Q: How can a binder grip a site made largely of loops, where acidic side chains and polar backbone lie among prolines and other nonpolar groups? The target is a DUF3828 domain-containing protein, and the binder is a nanobody.

Target: MRLNAIFLAMCFTVGGLSNALAAQTATELAKAFCQTRVEDNAAGTRNLLTPSLRDAVAEAENRNDAIAKANPDDKPPFGDGIPYQTYPDLAPVCEPGTVTDTDGRTLVEVSYKFPQTPEAGWTDRIAVLSTPEGWLIDDVLYEAPADQTEALTLRMVLESAFDD

Starting nanobody: DVQLVESGGGLVHPGGSLRLSCAASGRSFITYNMGWFRQAPGKDREFVAAIAWIGGRTYYADSVQGRFTISRDNDKNSVYLQMNSLKPEDTAVYYCAAGYGLYGLVDAEEYDYWGRGTQVTVSS

This is the structural model for those sequences.
């Protein structure tokens, strides 16, 4: 029997806590995700994505760069980066929450908290998959606005940013 | 290019109400932060209200807080400004604006697309 930890240790032999080993549970993945968000570490977040979602991000980044070159005086759709969370505020606390298995998807809550201003926090959900490489993030489900019936997802945002 | 067309402006007595609309066309609307700015003759353009595209968080200038409400309807590619308890100092040309990004929604420099404006006049 082969351990995923041995396989990833050969690829990422560094002292980083969340980057050294594949996540063995959905909650461990969400903890690693949270760490990248409180650190404002977009590269770290990208390393936690499924290959499919990483490819969607890379395609969006490539198209974003093309627009930036064509329109140097305008901000392109992702000029401030890929929106891995509903609001861009750098929360000092991010914590995993409830794990739900619904409609063939595993969703984990990730709650962003501001201890000095508790009302400023929000909760997103990450859609996660178990793969031979460990648990990986396949989508981010943003918090729904109070007066709207639908929440957006990262995949929807990546696709719709460049629609004609 | 994105085109923004404001409507709903007009003349109203103090204490009255108006609802401004901004219709967006062209490229993908769903990825824009939307804002309203205004400019009175001889004055600098000032921020009024904004709504974030993800999550729908709203922002208001202190001078309009509690009186104005921004909202959006992504199905209709539209953003709205409900203006209640209007005062003579609200008289201005109101501009709809759209921009990308995650920060600075109150800053005009973060908006790349602007409408032509609609006149609001509040007079006794």
């Amino acid at each position: 029997m082969r351990l995923n930890a041995i396989f990833l240790a050969m690829c990422f032999t560094v002292g980083g806590l969340s980057n050294a080993l594949a996540a063995q549970t959905a909650t461990e993945l969400a903890k690693a995700f949270c760490q990248t968000r409180v650190e404002d570490n977009a590269a770290g977040t990208r390393n936690l994505l499924t290959p499919s979602l990483r490819d969607a991000v890379a395609e969006a980044e490539n198209r974003n760069d093309a627009i930036a070159k064509a329109n140097p005086d305008d901000k392109p759709p992702f000029g401030d980066g890929i929106p891995y969370q509903t609001y861009p505020d750098l929360a000092p606390v991010c914590e995993p929450g409830t794990v739900t298995d619904t409609d063939g998807r595993t969703l984990v809550e990730v709650s962003y908290k501001f201890p000095q201003t508790p009302e400023a926090g929000w909760t997103d959900r990450i859609a996660v998959l178990s793969t031979p490489e460990g648990w990986l993030i396949d989508d981010v489900l943003y918090e729904a606005p109070a007066d709207q019936t639908e929440a957006l997802t990262l995949r929807m945002v990546l696709e719709s940013a460049f629609d004609d | 290019d994105v085109q923004l067309v404001e409507s709903g402006g007009g003349l109203v007595h103090p204490g009255g109400s108006l609802r401004l609309s901004c219709a967006a066309s062209g490229r993908s609307f769903i990825t824009y932060n939307m804002g309203w700015f205004r400019q009175a003759p001889g004055k600098d353009r000032e921020f009024v209200a904004a709504i974030a595209w993800i999550g729908g968080r709203t922002y208001y200038a202190d001078s309009v807080q509690g009186r104005f409400t921004i909202s959006r309807d992504n199905d209709k590619n539209s953003v709205y400004l409900q203006m209640n308890s209007l005062k003579p100092e609200d008289t201005a040309v109101y501009y709809c604006a759209a921009g990308y990004g995650l920060y600075g929604l109150v800053d005009a420099e973060e908006y790349d697309y602007w409408g032509r404006g609609t006149q609001v006049t509040v007079s006794s």

A: It has to cover nonpolar surface while satisfying the polar groups it buries. Every structure and effect on binding described here comes from computation rather than experiment. Numbering is sequential along each chain, not by an antibody scheme.

Q: Does T31I+R57Q leave the target bound more firmly than the starting design does?

A: No, far less firmly, by prediction. Binder T31 rests against target S160 and A161, while R57 lies on target Y87 and forms a salt bridge with D89. Glutamine lacks that charge, a possible cost, but the candidate has no reliable pose to confirm it.

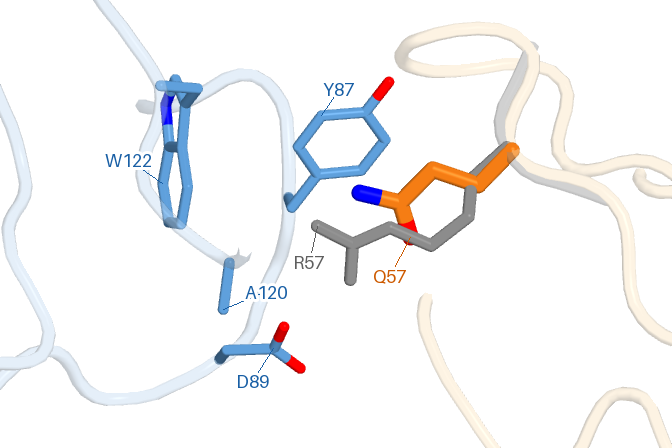
R57Q overlaid on the earlier pose near target Y87 and D89, with the old side chain gray, the new orange and target residues blue. Only one of the repeated predictions is pictured each time, with dashes for its possible hydrogen bonds; the text follows the consensus of the predictions, so the two can differ.

Q: What happens to affinity with Y100R+L102I?

A: Predicted affinity falls. In CDR3, Y100 covers target P76 and P77, while L102 touches target D80 and P88 and hydrogen-bonds to D80 through its backbone. The new contacts are uncertain, and neither change can be blamed alone.

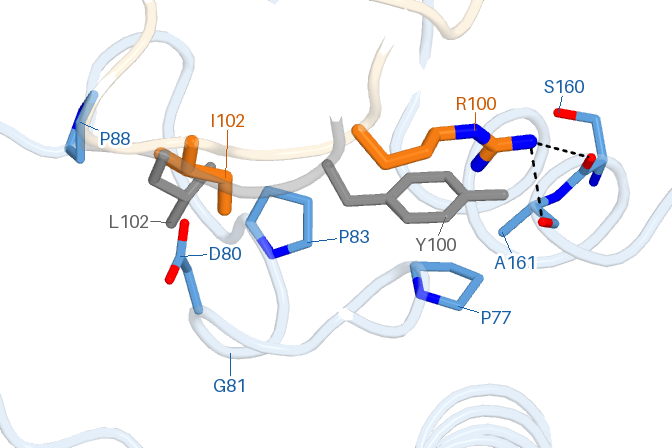
Y100R+L102I near target P77, D80 and P88.

Q: Suppose G101K+E110Q were present. Would this be a poorer binder?

A: Yes, a much poorer one in the model, with no dependable pose. Binder G101 grazes target K75, with which binder E110 forms a salt bridge. Adding a positive charge there while removing a negative one plausibly causes repulsion.

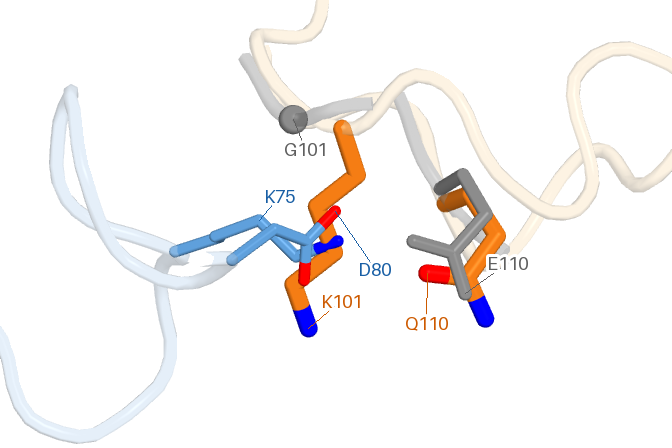
G101K+E110Q overlaid on the earlier pose near target K75 and D80.

Q: What's the effect of I54F+L102D on binding?

A: Negative, and strongly so, as computed. Binder I54 nestles among target P83, T86 and Y142, where a ring may not fit, and aspartate at 102 would face the acidic target D80. Both explanations are inferences, since the pose is unresolved.

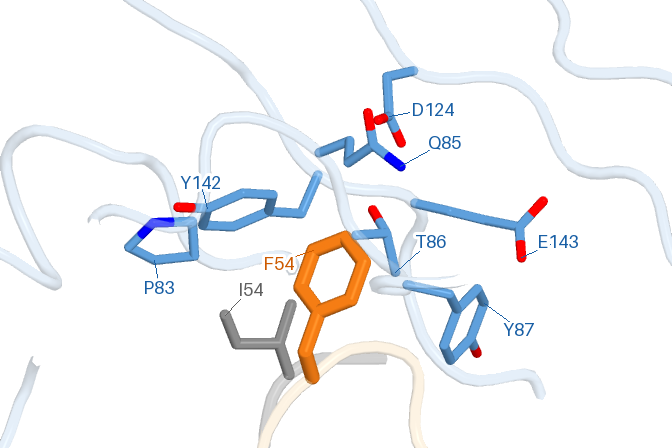
I54F overlaid on the earlier pose near target P83, T86 and Y142.

Q: Does I30L+Y100W render the binder less effective?

A: Yes, it is predicted to be far less effective. Binder I30 lies against target L152 and S160, and Y100 against the target's prolines. Both replacements are hydrophobic, so shape may be the trouble, though no trustworthy structure shows it.

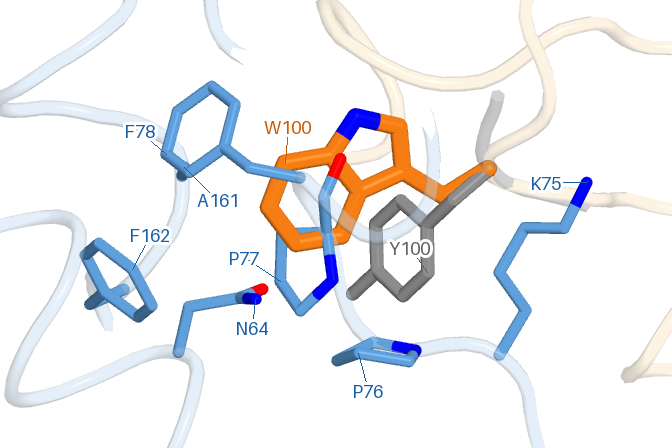
Y100W overlaid on the earlier pose near target P76 and P77.

Q: I'm curious whether S28H+I54L+Y100F holds the target more firmly than the running best.

A: No, less firmly in the model. Binder S28 only brushes target S160 and D163, while the other changes reshape one packing side chain and strip the hydroxyl from another. With the placement uncertain, the cause stays open.

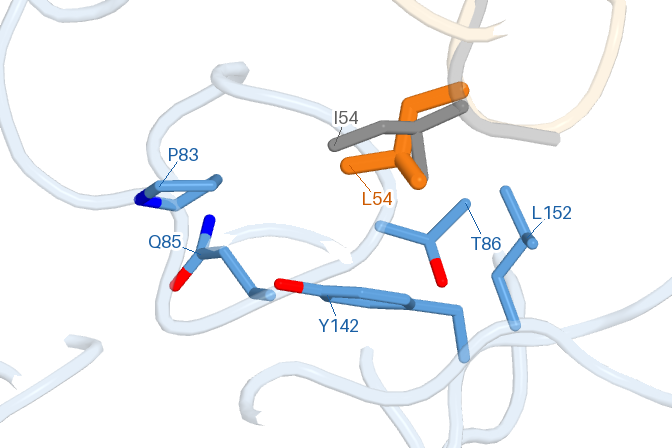
I54L near target P83, T86 and Y142.

Q: What happens to affinity when G55D+G56D is introduced?

A: Computed affinity falls sharply, and no clear pose emerges. The backbone of binder G55 hydrogen-bonds to target Y87, and G56 skims target Y87 and P145. This stretch of CDR2 may need glycine's small size or backbone freedom.

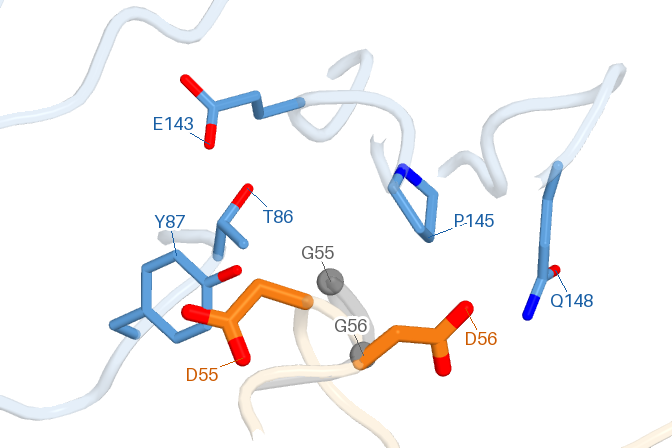
G55D+G56D overlaid on the earlier pose near target Y87, E143 and P145.

Q: Would G55D+L102N make it a poorer binder?

A: Yes, a far poorer one is predicted. Aspartate again may disturb the bond to target Y87, and asparagine offers less nonpolar surface than leucine to target P88. The new geometry is unsettled, and the starting design remains the running best.

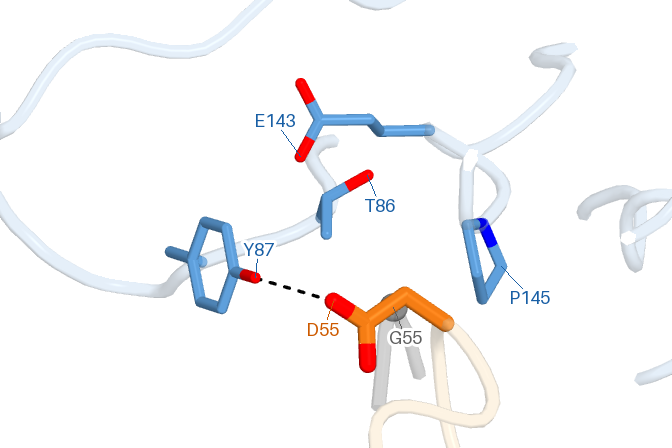
G55D near target T86, Y87 and E143.

Q: What does L102Y+Y103R do for binding?

A: Positive, by prediction, and both changes carry forward. The old residues both lean on target D80 and P88. Y102 instead lies along target P77, F78 and G79 and hydrogen-bonds to the backbone of P76, while R103 merely grazes target K75. Binder R27 and S28 gain hydrogen bonds to target D163, though binder E110 loses its salt bridge, so the benefit may reflect a wider rearrangement.

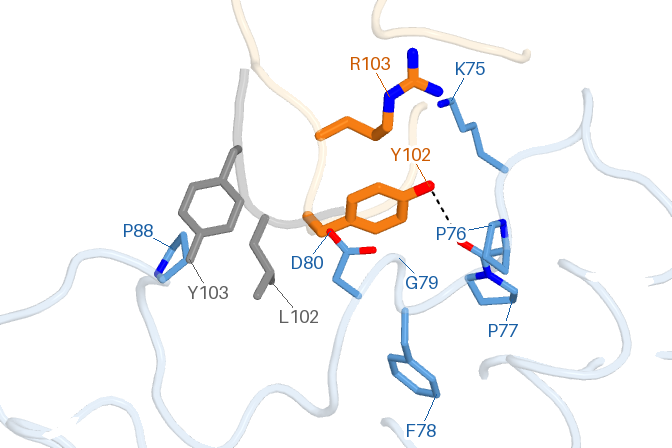
L102Y+Y103R near target K75, P76, P77, F78 and D80.

Q: Does W53F+Y100R+D107E make the binder less effective?

A: No, more effective in the model, and this becomes the running best. F53 keeps tryptophan's contact with target V157 but leaves target P83, which binder I54 regains. R100 still covers target P76 and P77 and adds a hydrogen bond to the backbone of A161. Position 107 has no lasting contact either way. Y100R also appears in an earlier losing candidate, so its companions seem to matter.

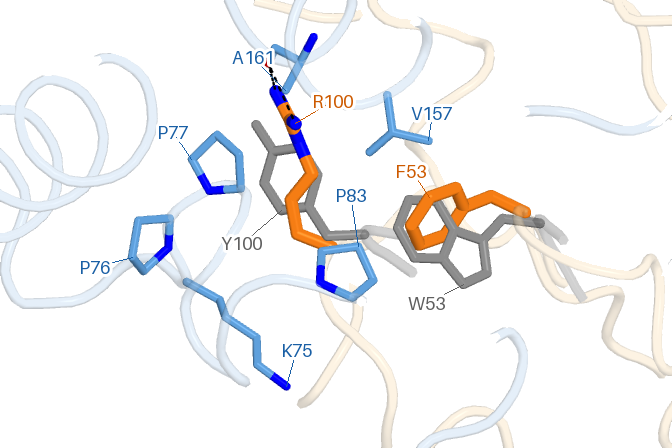
W53F and Y100R near target P76, P77, V157 and A161.

Q: Is the target bound more firmly with G99Q+A108E?

A: Yes, more firmly, as computed, so both are kept. Neither original residue steadily touches the target; Q99 just reaches target K75, and E108 stays clear. Binder F53 gains contact with target L152, and the backbone of binder R103 bonds to target K75. The changed residues' own contacts explain little, suggesting an indirect effect on loop shape.

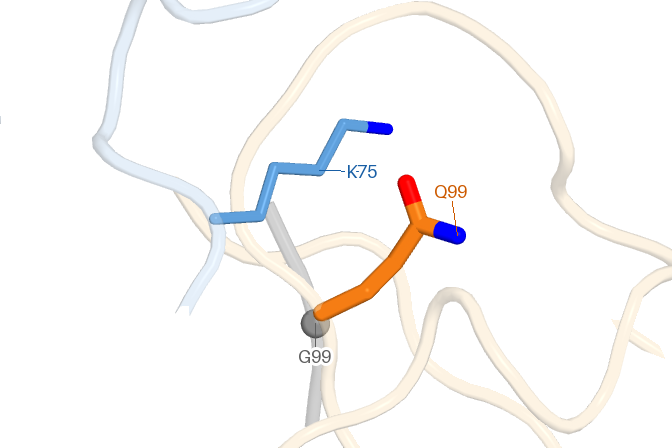
G99Q near target K75.

Q: How does affinity respond to Y102N+R103S?

A: It is predicted to fall. In the running best, Y102 now spreads across target D80, P83, T86, Y87 and P88 and hydrogen-bonds to the backbone of Q85. Asparagine retains only D80 and P88. Serine adds a hydrogen bond to target D80 but gives up arginine's packing. The shorter side chains probably leave too much uncovered.

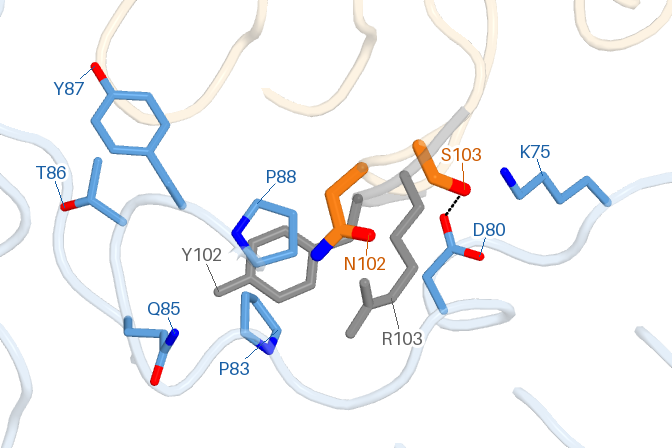
Y102N+R103S near target D80, Q85 and P88.

Q: Suppose R100H+Y102H were present. Would binding be poorer?

A: Yes, much poorer in the model. H100 still covers the target's prolines and bonds to the backbone of target K75. H102, like asparagine, loses target P83, Q85, T86 and Y87. Reach at 102 again looks important, although either change could contribute.

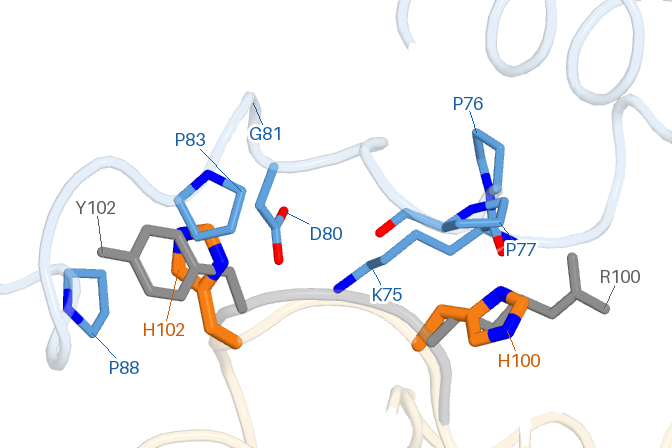
R100H+Y102H near target K75, P77, D80 and P88.

Q: What's the effect of R57K+R100Y?

A: Negative, heavily so by prediction, with no credible pose. Lysine keeps the charge but lacks the flat guanidinium group that may suit target Y87 and D89. Tyrosine also undoes a retained change beside the target's prolines, so the effects cannot be separated.

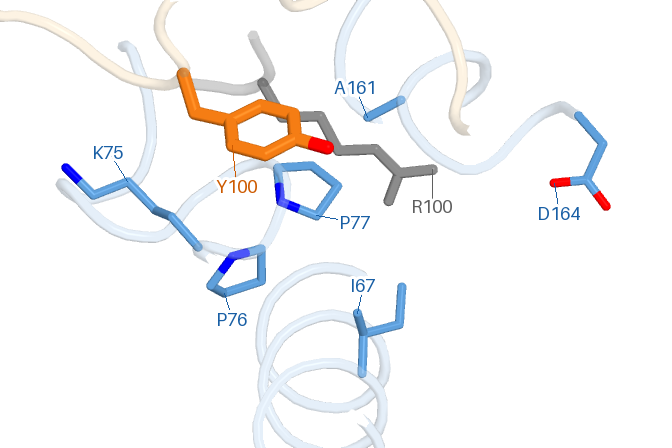
R100Y near target P76, P77 and A161.

Q: Does I54W+G55W leave the binder less effective?

A: Yes, far less effective, as modelled. Large indole rings probably crowd the spot where I54 meets target P83, T86 and Y142 and G55 bonds to target Y87. Where the rings would settle is unclear.

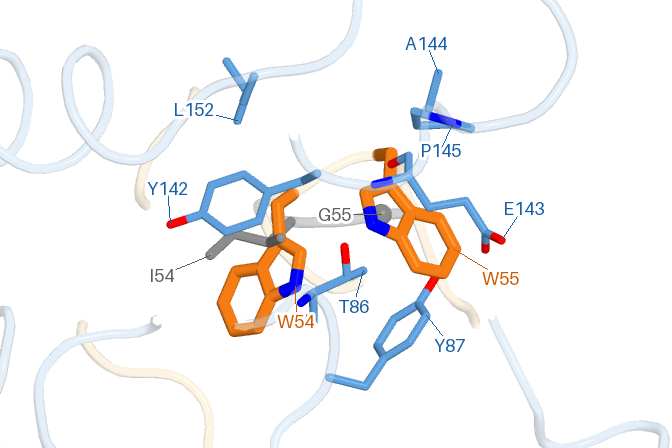
I54W+G55W overlaid on the earlier pose near target T86, Y87 and Y142.

Q: I'm curious whether Y102R+R103Y binds the target more firmly than the running best.

A: Yes, more firmly by prediction, and the swap is kept. R102 covers less than tyrosine but hydrogen-bonds to the backbone of target T86 as well as Q85, plausibly because arginine's long, donor-rich side chain suits exposed carbonyls. Y103 rests on target D80 and P88, without the backbone bonds R103 makes. Elsewhere, binder S28 gains hydrogen bonds to target D163.

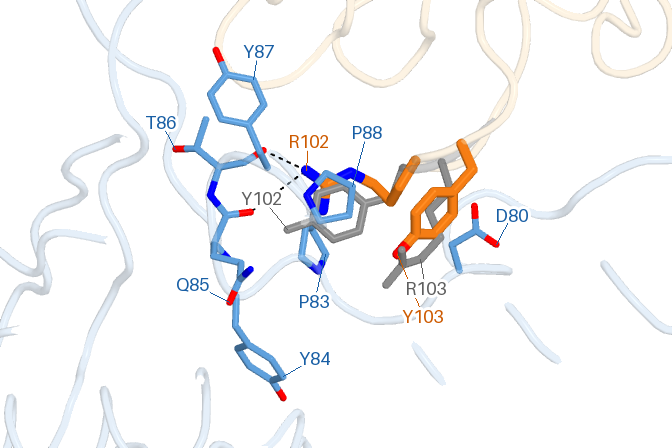
Y102R+R103Y near target D80, Q85, T86 and P88.

Q: What happens to affinity with R100L+G101R?

A: Modelled affinity drops steeply. Leucine touches only target K75, losing arginine's contact with target P76 and P77 and its bond to A161. R101 replaces a glycine that hardly meets the target with a positive charge near K75, which probably repels it.

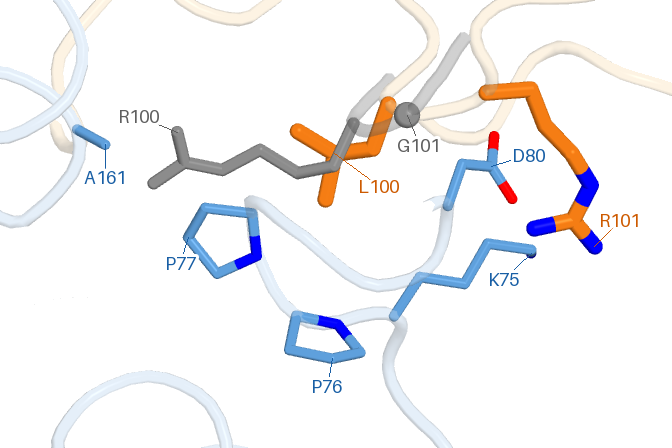
R100L+G101R near target K75, P76, P77 and A161.

Q: Which design is best overall?

A: The one carrying W53F+G99Q+Y100R+L102R+D107E+A108E, with tyrosine restored at 103. It is predicted to bind far better than the start, with a confidently modelled interface.

Its sequence: DVQLVESGGGLVHPGGSLRLSCAASGRSFITYNMGWFRQAPGKDREFVAAIAFIGGRTYYADSVQGRFTISRDNDKNSVYLQMNSLKPEDTAVYYCAAQRGRYGLVEEEEYDYWGRGTQVTVSS

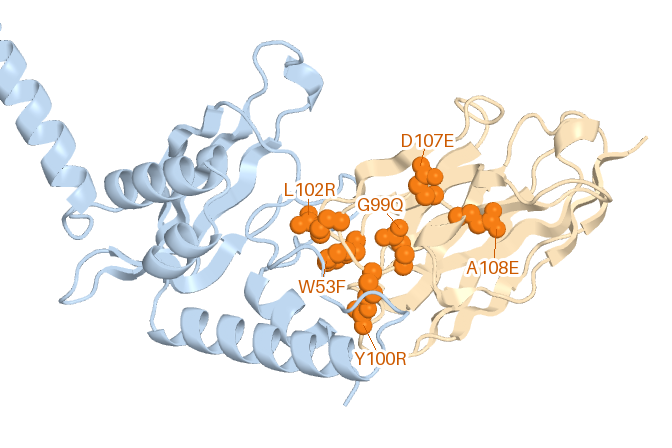
The whole final complex, with the target pale blue, the binder pale orange and side chains that differ from the start as orange spheres.

Q: What does this target want from a binder?

A: The predictions favor long CDR3 side chains that both pack and reach the target's backbone: R100 across target P76 and P77 to A161, and R102 past target D80 to Q85 and T86, with aromatic Y103 on target P88. In CDR2 they favor F53 on target V157, compact hydrophobic I54 against target Y142, glycine at 55, and R57 on target Y87 and D89. In CDR1, I30 and T31 cover the target helix around S160, while S28 and R27 supply polar partners for target D163 and D164.

They disfavor candidates with bulky rings at binder 54 or 55, acids at 55 and 56, positive charge at 101, or shorter polar residues at 102. Because no change appears alone, each preference is an inference from combinations.